The target is the polyisoprenoid-binding protein YceI from Allokutzneria.

Target sequence: MTAPAIAGYRSGFWTIDQEHSSVLFTARHMAVGKVHGRFRRFVGKVFTGETVEQSAVRAIIDATSLDTGSAKRDRSLASSEFLESETYPTMEFRSSAVHPYDTDFLVDGELAMHGHTRPVRLKLTFNGIIQDPYTGDTRAGFSAHTTIRRREFGLTFDARLPGGGQLVSDQITITLDIEATLDAPEPG

Starting minibinder sequence: GIDYKKLFYLLYNLIKHIIMFIIVLAKQKYNEGNDDRELYIKLAFQEFHHEYMIKYLIYKIKKLLS

The two are predicted to dock like this:
Amino acid sequence: MTAPAIAGYRSGFWTIDQEHSSVLFTARHMAVGKVHGRFRRFVGKVFTGETVEQSAVRAIIDATSLDTGSAKRDRSLASSEFLESETYPTMEFRSSAVHPYDTDFLVDGELAMHGHTRPVRLKLTFNGIIQDPYTGDTRAGFSAHTTIRRREFGLTFDARLPGGGQLVSDQITITLDIEATLDAPEPG
Amino acid sequence: GIDYKKLFYLLYNLIKHIIMFIIVLAKQKYNEGNDDRELYIKLAFQEFHHEYMIKYLIYKIKKLLS
Repeated sequence: MTAPAIAGYRSGFWTIDQEHSSVLFTARHMAVGKVHGRFRRFVGKVFTGETVEQSAVRAIIDATSLDTGSAKRDRSLASSEFLESETYPTMEFRSSAVHPYDTDFLVDGELAMHGHTRPVRLKLTFNGIIQDPYTGDTRAGFSAHTTIRRREFGLTFDARLPGGGQLVSDQITITLDIEATLDAPEPG
Repeated sequence: GIDYKKLFYLLYNLIKHIIMFIIVLAKQKYNEGNDDRELYIKLAFQEFHHEYMIKYLIYKIKKLLS
């Protein structure tokens, strides 16, 4: 029954602040390098209960907002050979449980991407809660990460590269840096 | 007499199914690239909000009764 004490914890609904948040991914390329990218547009809401274990998050990410820093690569990754973002324009996460884990948290849920829904577990660090004296907003910060296997989401077509081998790792690291503001009015 | 508890659950479940059906239709429009993409997002997060409002209310009532 014991959850970690969180200074300034407030029950309520929170809105993710896209301007101060990031959804990043990394894959290894040929074991010697990395491909980095981000999704520029997303929306998310958090519910915090009386206890942390009652809390939940839902996020909807615009898959068409993919940005790897290369327009040619972005078109390739958005194509029917990979994400098929015209057919599957959203990536969606919905949590099912939140567990204390040492000084961090584990957030279990499901990720829906490219027409596939798979369980994922986020390792989440709570970074703090402040009250902004300018705006009056209550603001919380979180960092989280997980790994996924892209083949579990049907993302297998990069095997067409010359030489026949996998040039991009099956394992994809997802890194999240999130700020959220407390909605008003607060649920009781 | 009338069983108001049973009636409440029947009405609640009917309304919930209608709302979820509307959300499914909005998602389909989102996937088709319709200009109403904001509608799906709004409905999805309204559903999230109502789900946790109801779950939390039930939790509070059970805690008061225990």

All structures and outcomes here are computed predictions, with no binding measurements behind them.

## Trial 1: K27E/F45N/Y52Q

What happens when K27E/F45N/Y52Q reverses a charge in the binder's helix 1 and replaces two aromatic rings in helix 2?

Result: The design ranks far lower than the start, which remains the reference, the best design so far. Binder F45 lies across target strand residues V43 to K45 and R58 to I60, whereas asparagine reaches only K45. Binder position 27 loses its salt bridge to target E92, and position 52 loses contact with target A56. Reduced packing is a plausible cause, but no substitution is tested alone.

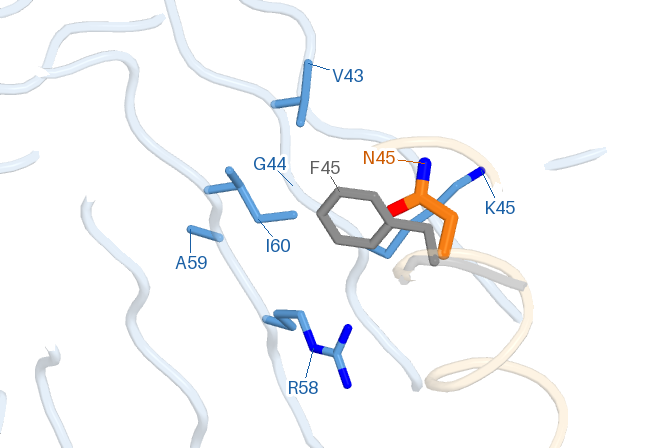
F45N near target V43, K45, R58 and I60, with the old side chain gray, the new one orange and target residues blue. Throughout, dashed lines are the polar contacts of just the one model drawn; the text goes by what most predictions agree on, which may be fewer bonds.

## Trial 2: F45D

How does F45D fare alone, placing an acid at the same helix 2 position?

Result: It is predicted to improve binding greatly and becomes the reference. Aspartate gives up most of the ring's packing, but still touches target K45 and forms a salt bridge with target R58. A negative charge probably suits these basic neighbours. The gain comes even though binder K27 loses its bonds to target T90 and E92.

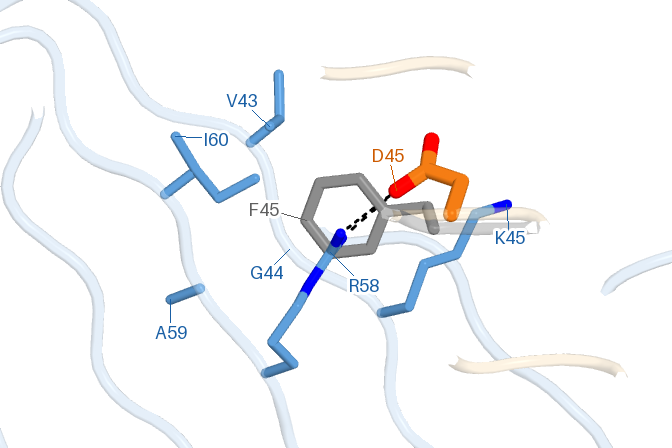
F45D beside target V43, K45, R58 and I60.

## Trial 3: Y40M

What does Y40M do by exchanging a ring for a flexible chain in helix 2?

Result: The ranking is essentially unchanged, and the reference stays. Tyrosine rests against target I60 and hydrogen-bonds to target E92, while methionine makes no lasting contact. Those interactions appear dispensable in this design.

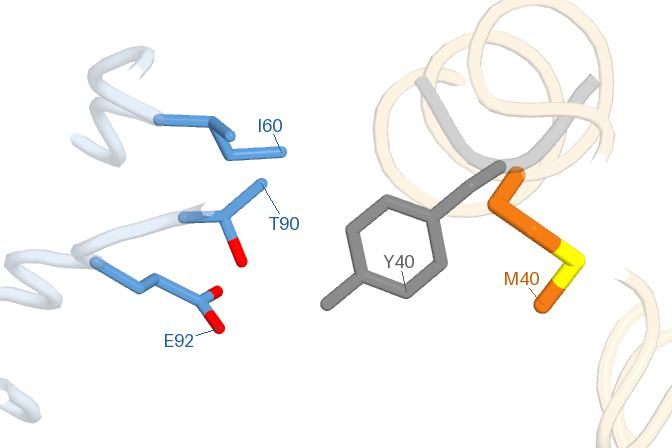
Y40M with target I60, T90 and E92.

## Trial 4: L11I

Does shifting a side-chain branch in helix 1 with L11I matter?

Result: The variant is about level with the reference and is not kept. Neither residue steadily touches the target, and their similar size and hydrophobicity fit a neutral outcome.

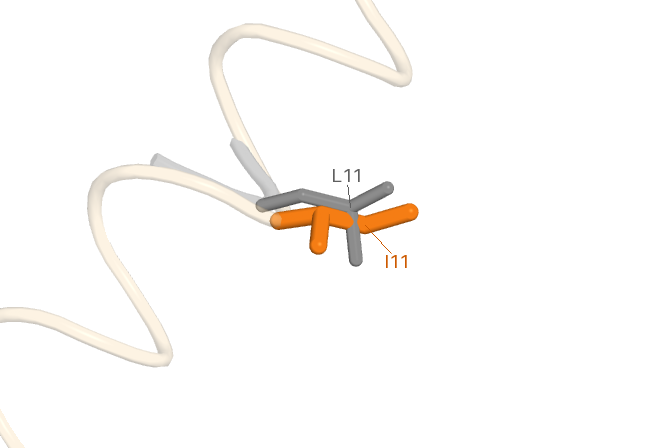
L11I, with no target residue near enough to draw.

## Trial 5: H49R

What follows when H49R puts a long, positive side chain on helix 2?

Result: The modelled interface deteriorates sharply, so histidine stays. Both residues touch target F13 and E186. Arginine replaces a hydrogen bond to E186 with salt bridges to target D183 and E186, but also brings its charge close to target K45. That repulsion may outweigh the new pairings.

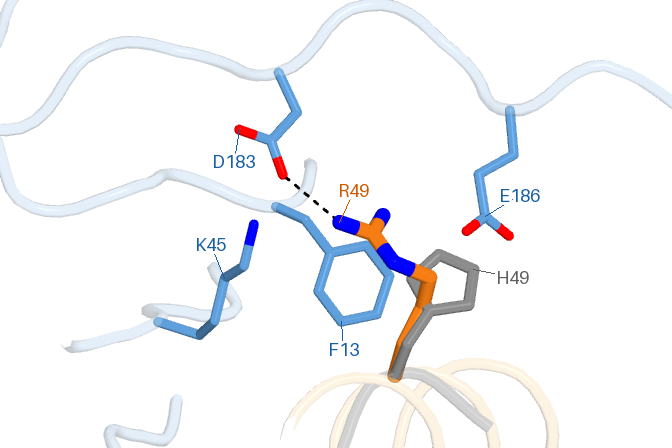
H49R among target F13, K45, D183 and E186.

## Trial 6: R37Y/E47D/H49V

How does the design respond to R37Y/E47D/H49V, all in helix 2?

Result: It is far inferior by the score, and the reference holds. In the reference, binder R37 and E47 form salt bridges with target D62 and R94 respectively, and binder H49 hydrogen-bonds to target E186. The substitutions could disrupt these links, but the variant cannot be placed reliably, so its contacts are unknown.

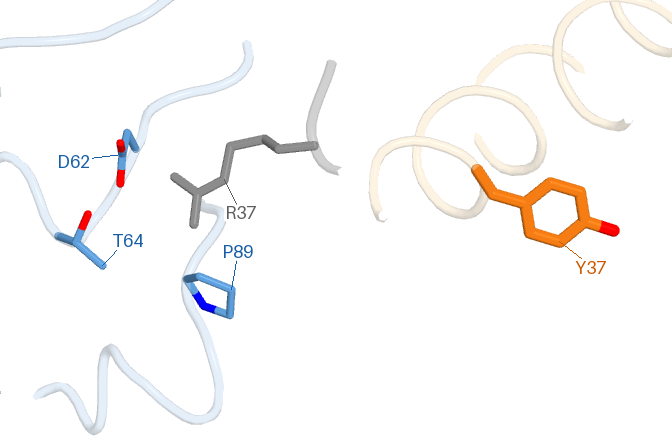
R37Y near target D62, T64 and P89, with the variant overlaid on the earlier design's pose.

## Trial 7: N13R/F21Y/D45F

What comes of N13R/F21Y/D45F, which alters helix 1 and returns phenylalanine to position 45?

Result: The modelled interface improves, and this design becomes the reference. Binder F45 trades the salt bridge with target R58 for its earlier broad packing. Binder R13 only grazes target E186 and G188, and binder Y21 has no stable contact, but binder H17 gains a hydrogen bond to E186.

Because phenylalanine alone ranks far below aspartate, the helix 1 substitutions evidently help in its presence. Arginine may favor the target's acidic tail, though its faint contacts do not establish this.

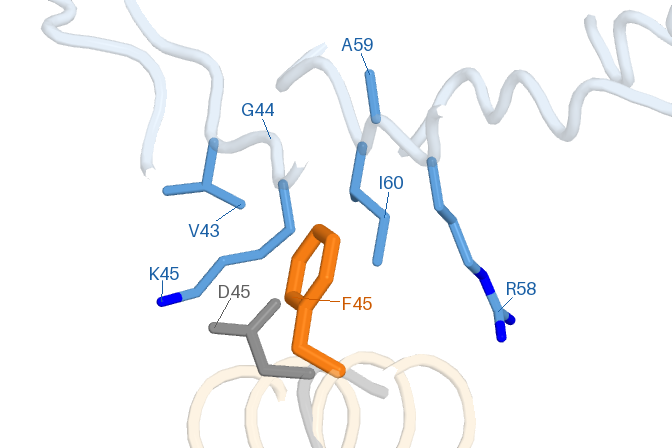
D45F against target V43, K45, R58 and I60.

## Trial 8: R13K/I41V/F48K

Where does R13K/I41V/F48K land, combining two conservative substitutions with a ring-to-lysine change in helix 2?

Result: It ranks far lower and is dropped. In the reference, binder F48 covers a strand surface including target F13, F47, A56 and R58, and binder I41 touches target I60. Lysine probably suits the F48 site poorly, since it is partly hydrophobic and flanked by positive charges. With no dependable placement for the variant, the blame remains uncertain.

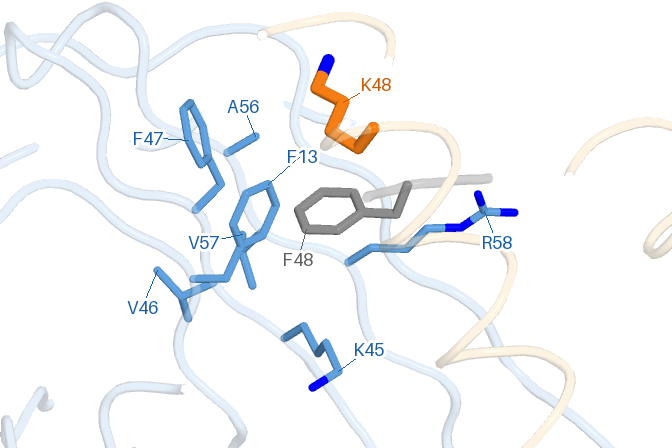
F48K with target F13, K45, F47, A56 and R58.

## Trial 9: M20K/Y21F/Y52F

What is the effect of M20K/Y21F/Y52F, which adds a charge to helix 1 and removes a hydroxyl from each helix?

Result: Predicted binding is about the same, and the reference is retained. Binder positions 20 and 21 have no steady target partner before or after. Binder F52 meets target F13, F47 and A56 just as tyrosine does, suggesting that the ring is sufficient there.

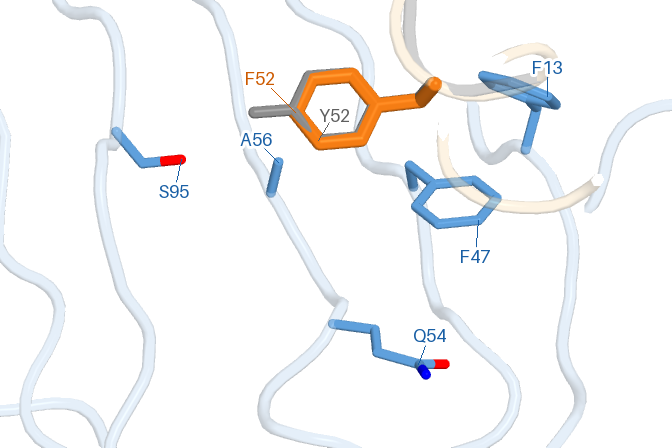
Y52F near target F13, F47 and A56.

## Trial 10: R37Y/A44N/H49G

How does R37Y/A44N/H49G compare, redistributing bulk along helix 2?

Result: It is predicted to impair binding severely and is discarded. Binder position 37 shifts from target P89 to T90, and binder N44 adds contacts with target R58 and I60. Binder G49, however, scarcely reaches target F13, on which histidine rests. Lost packing and glycine's tendency to destabilize helices may both contribute.

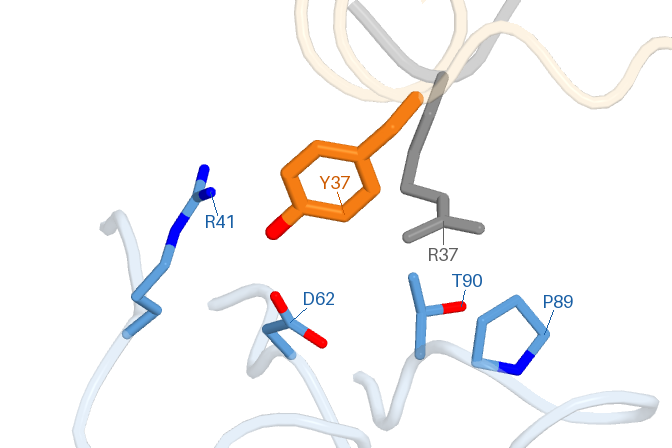
R37Y beside target R41, D62, P89 and T90.

## Trial 11: Y9L/Y40R/M53Y

What if Y9L/Y40R/M53Y removes a tyrosine from each helix and adds one farther along helix 2?

Result: The variant is inferior by the score, leaving the reference in place. Binder positions 9 and 40 lose their packing and hydrogen bonds with target G188 and E92 respectively. Binder Y53 keeps methionine's contact with target F13 and adds target E186, apparently without compensating. The earlier neutral Y40M cautions against blaming the lost E92 bond alone.

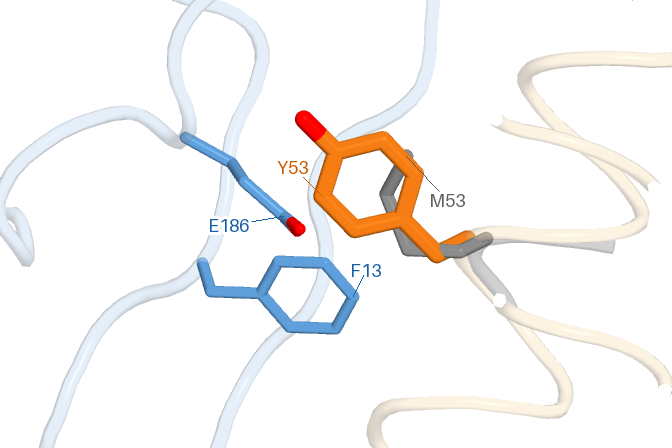
M53Y next to target F13 and E186.

## Trial 12: R13N/H17Y/F45V

What does R13N/H17Y/F45V bring, with two changes in helix 1 and a smaller hydrophobic residue in helix 2?

Result: The modelled interface deteriorates greatly, and nothing is carried forward. Binder N13 and Y17 lose touch with the target's tail, including the hydrogen bond from position 17 to target E186. Binder V45 reaches only target K45, offering neither phenylalanine's coverage nor aspartate's charge. Either region could account for the decline.

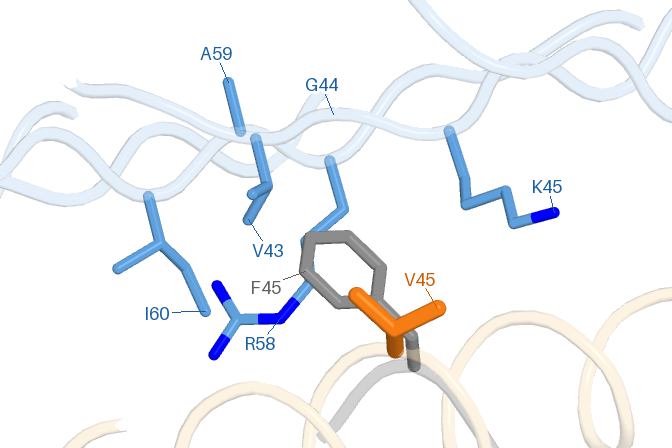
F45V with target V43, K45, R58 and I60.

## Trial 13: R37L/Y40W/F48H

How does R37L/Y40W/F48H fare, removing a charge and resizing two rings in helix 2?

Result: It ranks lower, so the reference stands. Binder L37 touches target T90, and binder W40 spreads over target I60, T90 and E92. Binder H48 keeps target A56 to R58 but loses F13 and K45 to F47, while binder H17 loses its bond to target E186. These losses may outweigh the tryptophan's added packing.

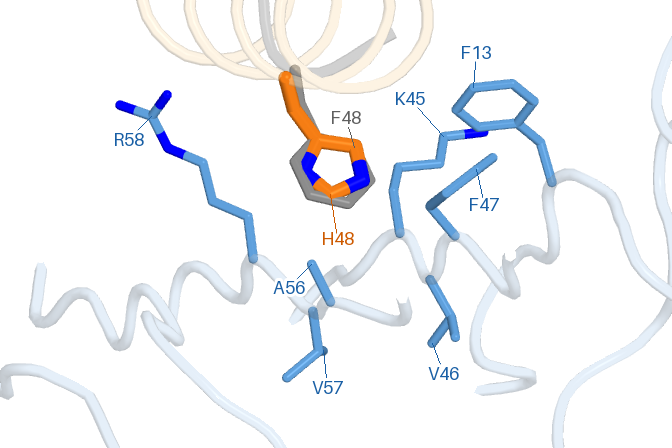
F48H among target F13, K45, F47, A56 and R58.

## Trial 14: H17L/I41V/K63A

What happens with H17L/I41V/K63A, which puts leucine in helix 1 and shortens two helix 2 side chains?

Result: The design is far inferior by the score and is set aside. Binder L17 cannot make histidine's hydrogen bond to target E186, and binder A63 loses the salt bridge to target E50. Binder position 41 moves from target I60 to V43. Losing polar links to separate target loops is a likely explanation, though neither is isolated.

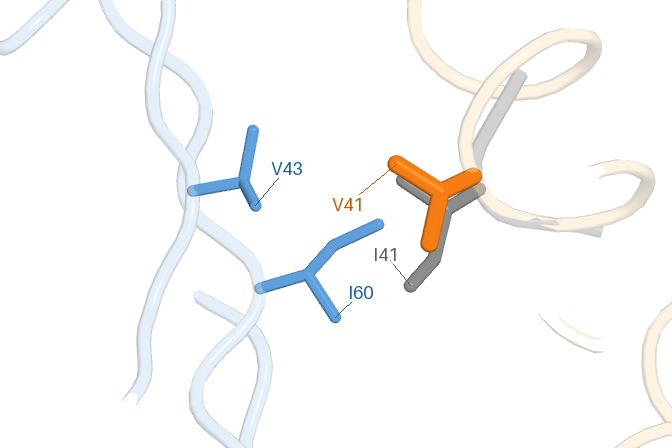
I41V near target V43 and I60.

## Trial 15: R13P/A44D/Y59F

What follows from R13P/A44D/Y59F, which introduces proline in helix 1 and adds an acid and removes a hydroxyl in helix 2?

Result: The combination is predicted to impair binding greatly, and the reference is unchanged. Binder D44 gains salt bridges to target R58 and R94, but binder E47 loses its own to R58. Binder F59 keeps tyrosine's contacts with target E50 and Q54. Proline may distort helix 1, which would fit the loss of binder H17's bond to target E186.

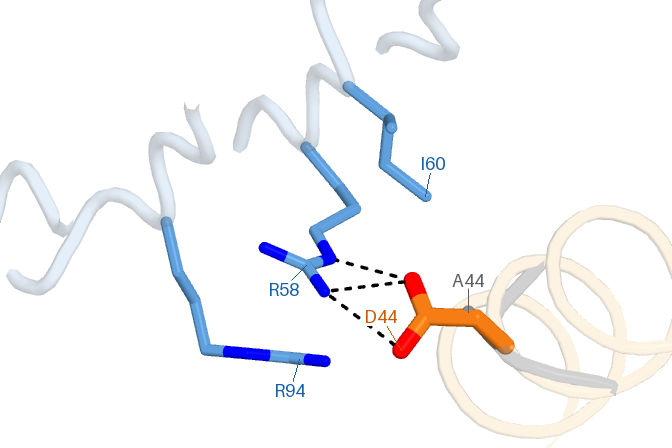
A44D beside target R58, I60 and R94.

## What the target wants from a binder

The best design overall comes from trial 7. It differs from the start only by N13R/F21Y, ranks far higher and has a confidently predicted interface.

Final sequence: GIDYKKLFYLLYRLIKHIIMYIIVLAKQKYNEGNDDRELYIKLAFQEFHHEYMIKYLIYKIKKLLS

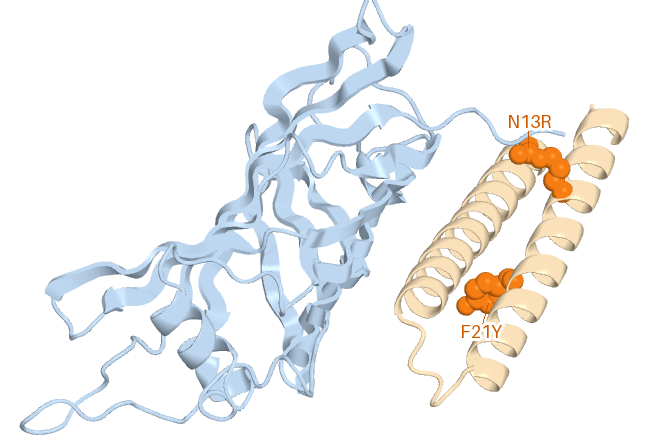
The final complex, with the target pale blue, the binder pale orange and the N13R/F21Y side chains as orange spheres.

The predictions favor a helix 2 that lays aromatic rings across the target's strands, with binder F48 and either tyrosine or phenylalanine at 52 covering target F13, F47 and A56. Binder position 45 has two options: aspartate pairs with target R58 and ranks far higher in the starting background, while phenylalanine packs broadly in the best design. Around this core, binder E47 and E51 meet the target's R58/R94 patch, and binder K63 pairs with target E50.

In helix 1, the favored design has Y9 and H17 hydrogen-bonding to the target's tail, with R13 nearby. R13 seems more important than Y21, although that inference rests on combined substitutions.

The clearest substitution to avoid is H49R, which places a positive charge near target K45. With less certainty, the predictions also disfavor lysine or histidine at binder position 48, asparagine or valine at 45, larger polar residues at 44, and proline or glycine within the helices.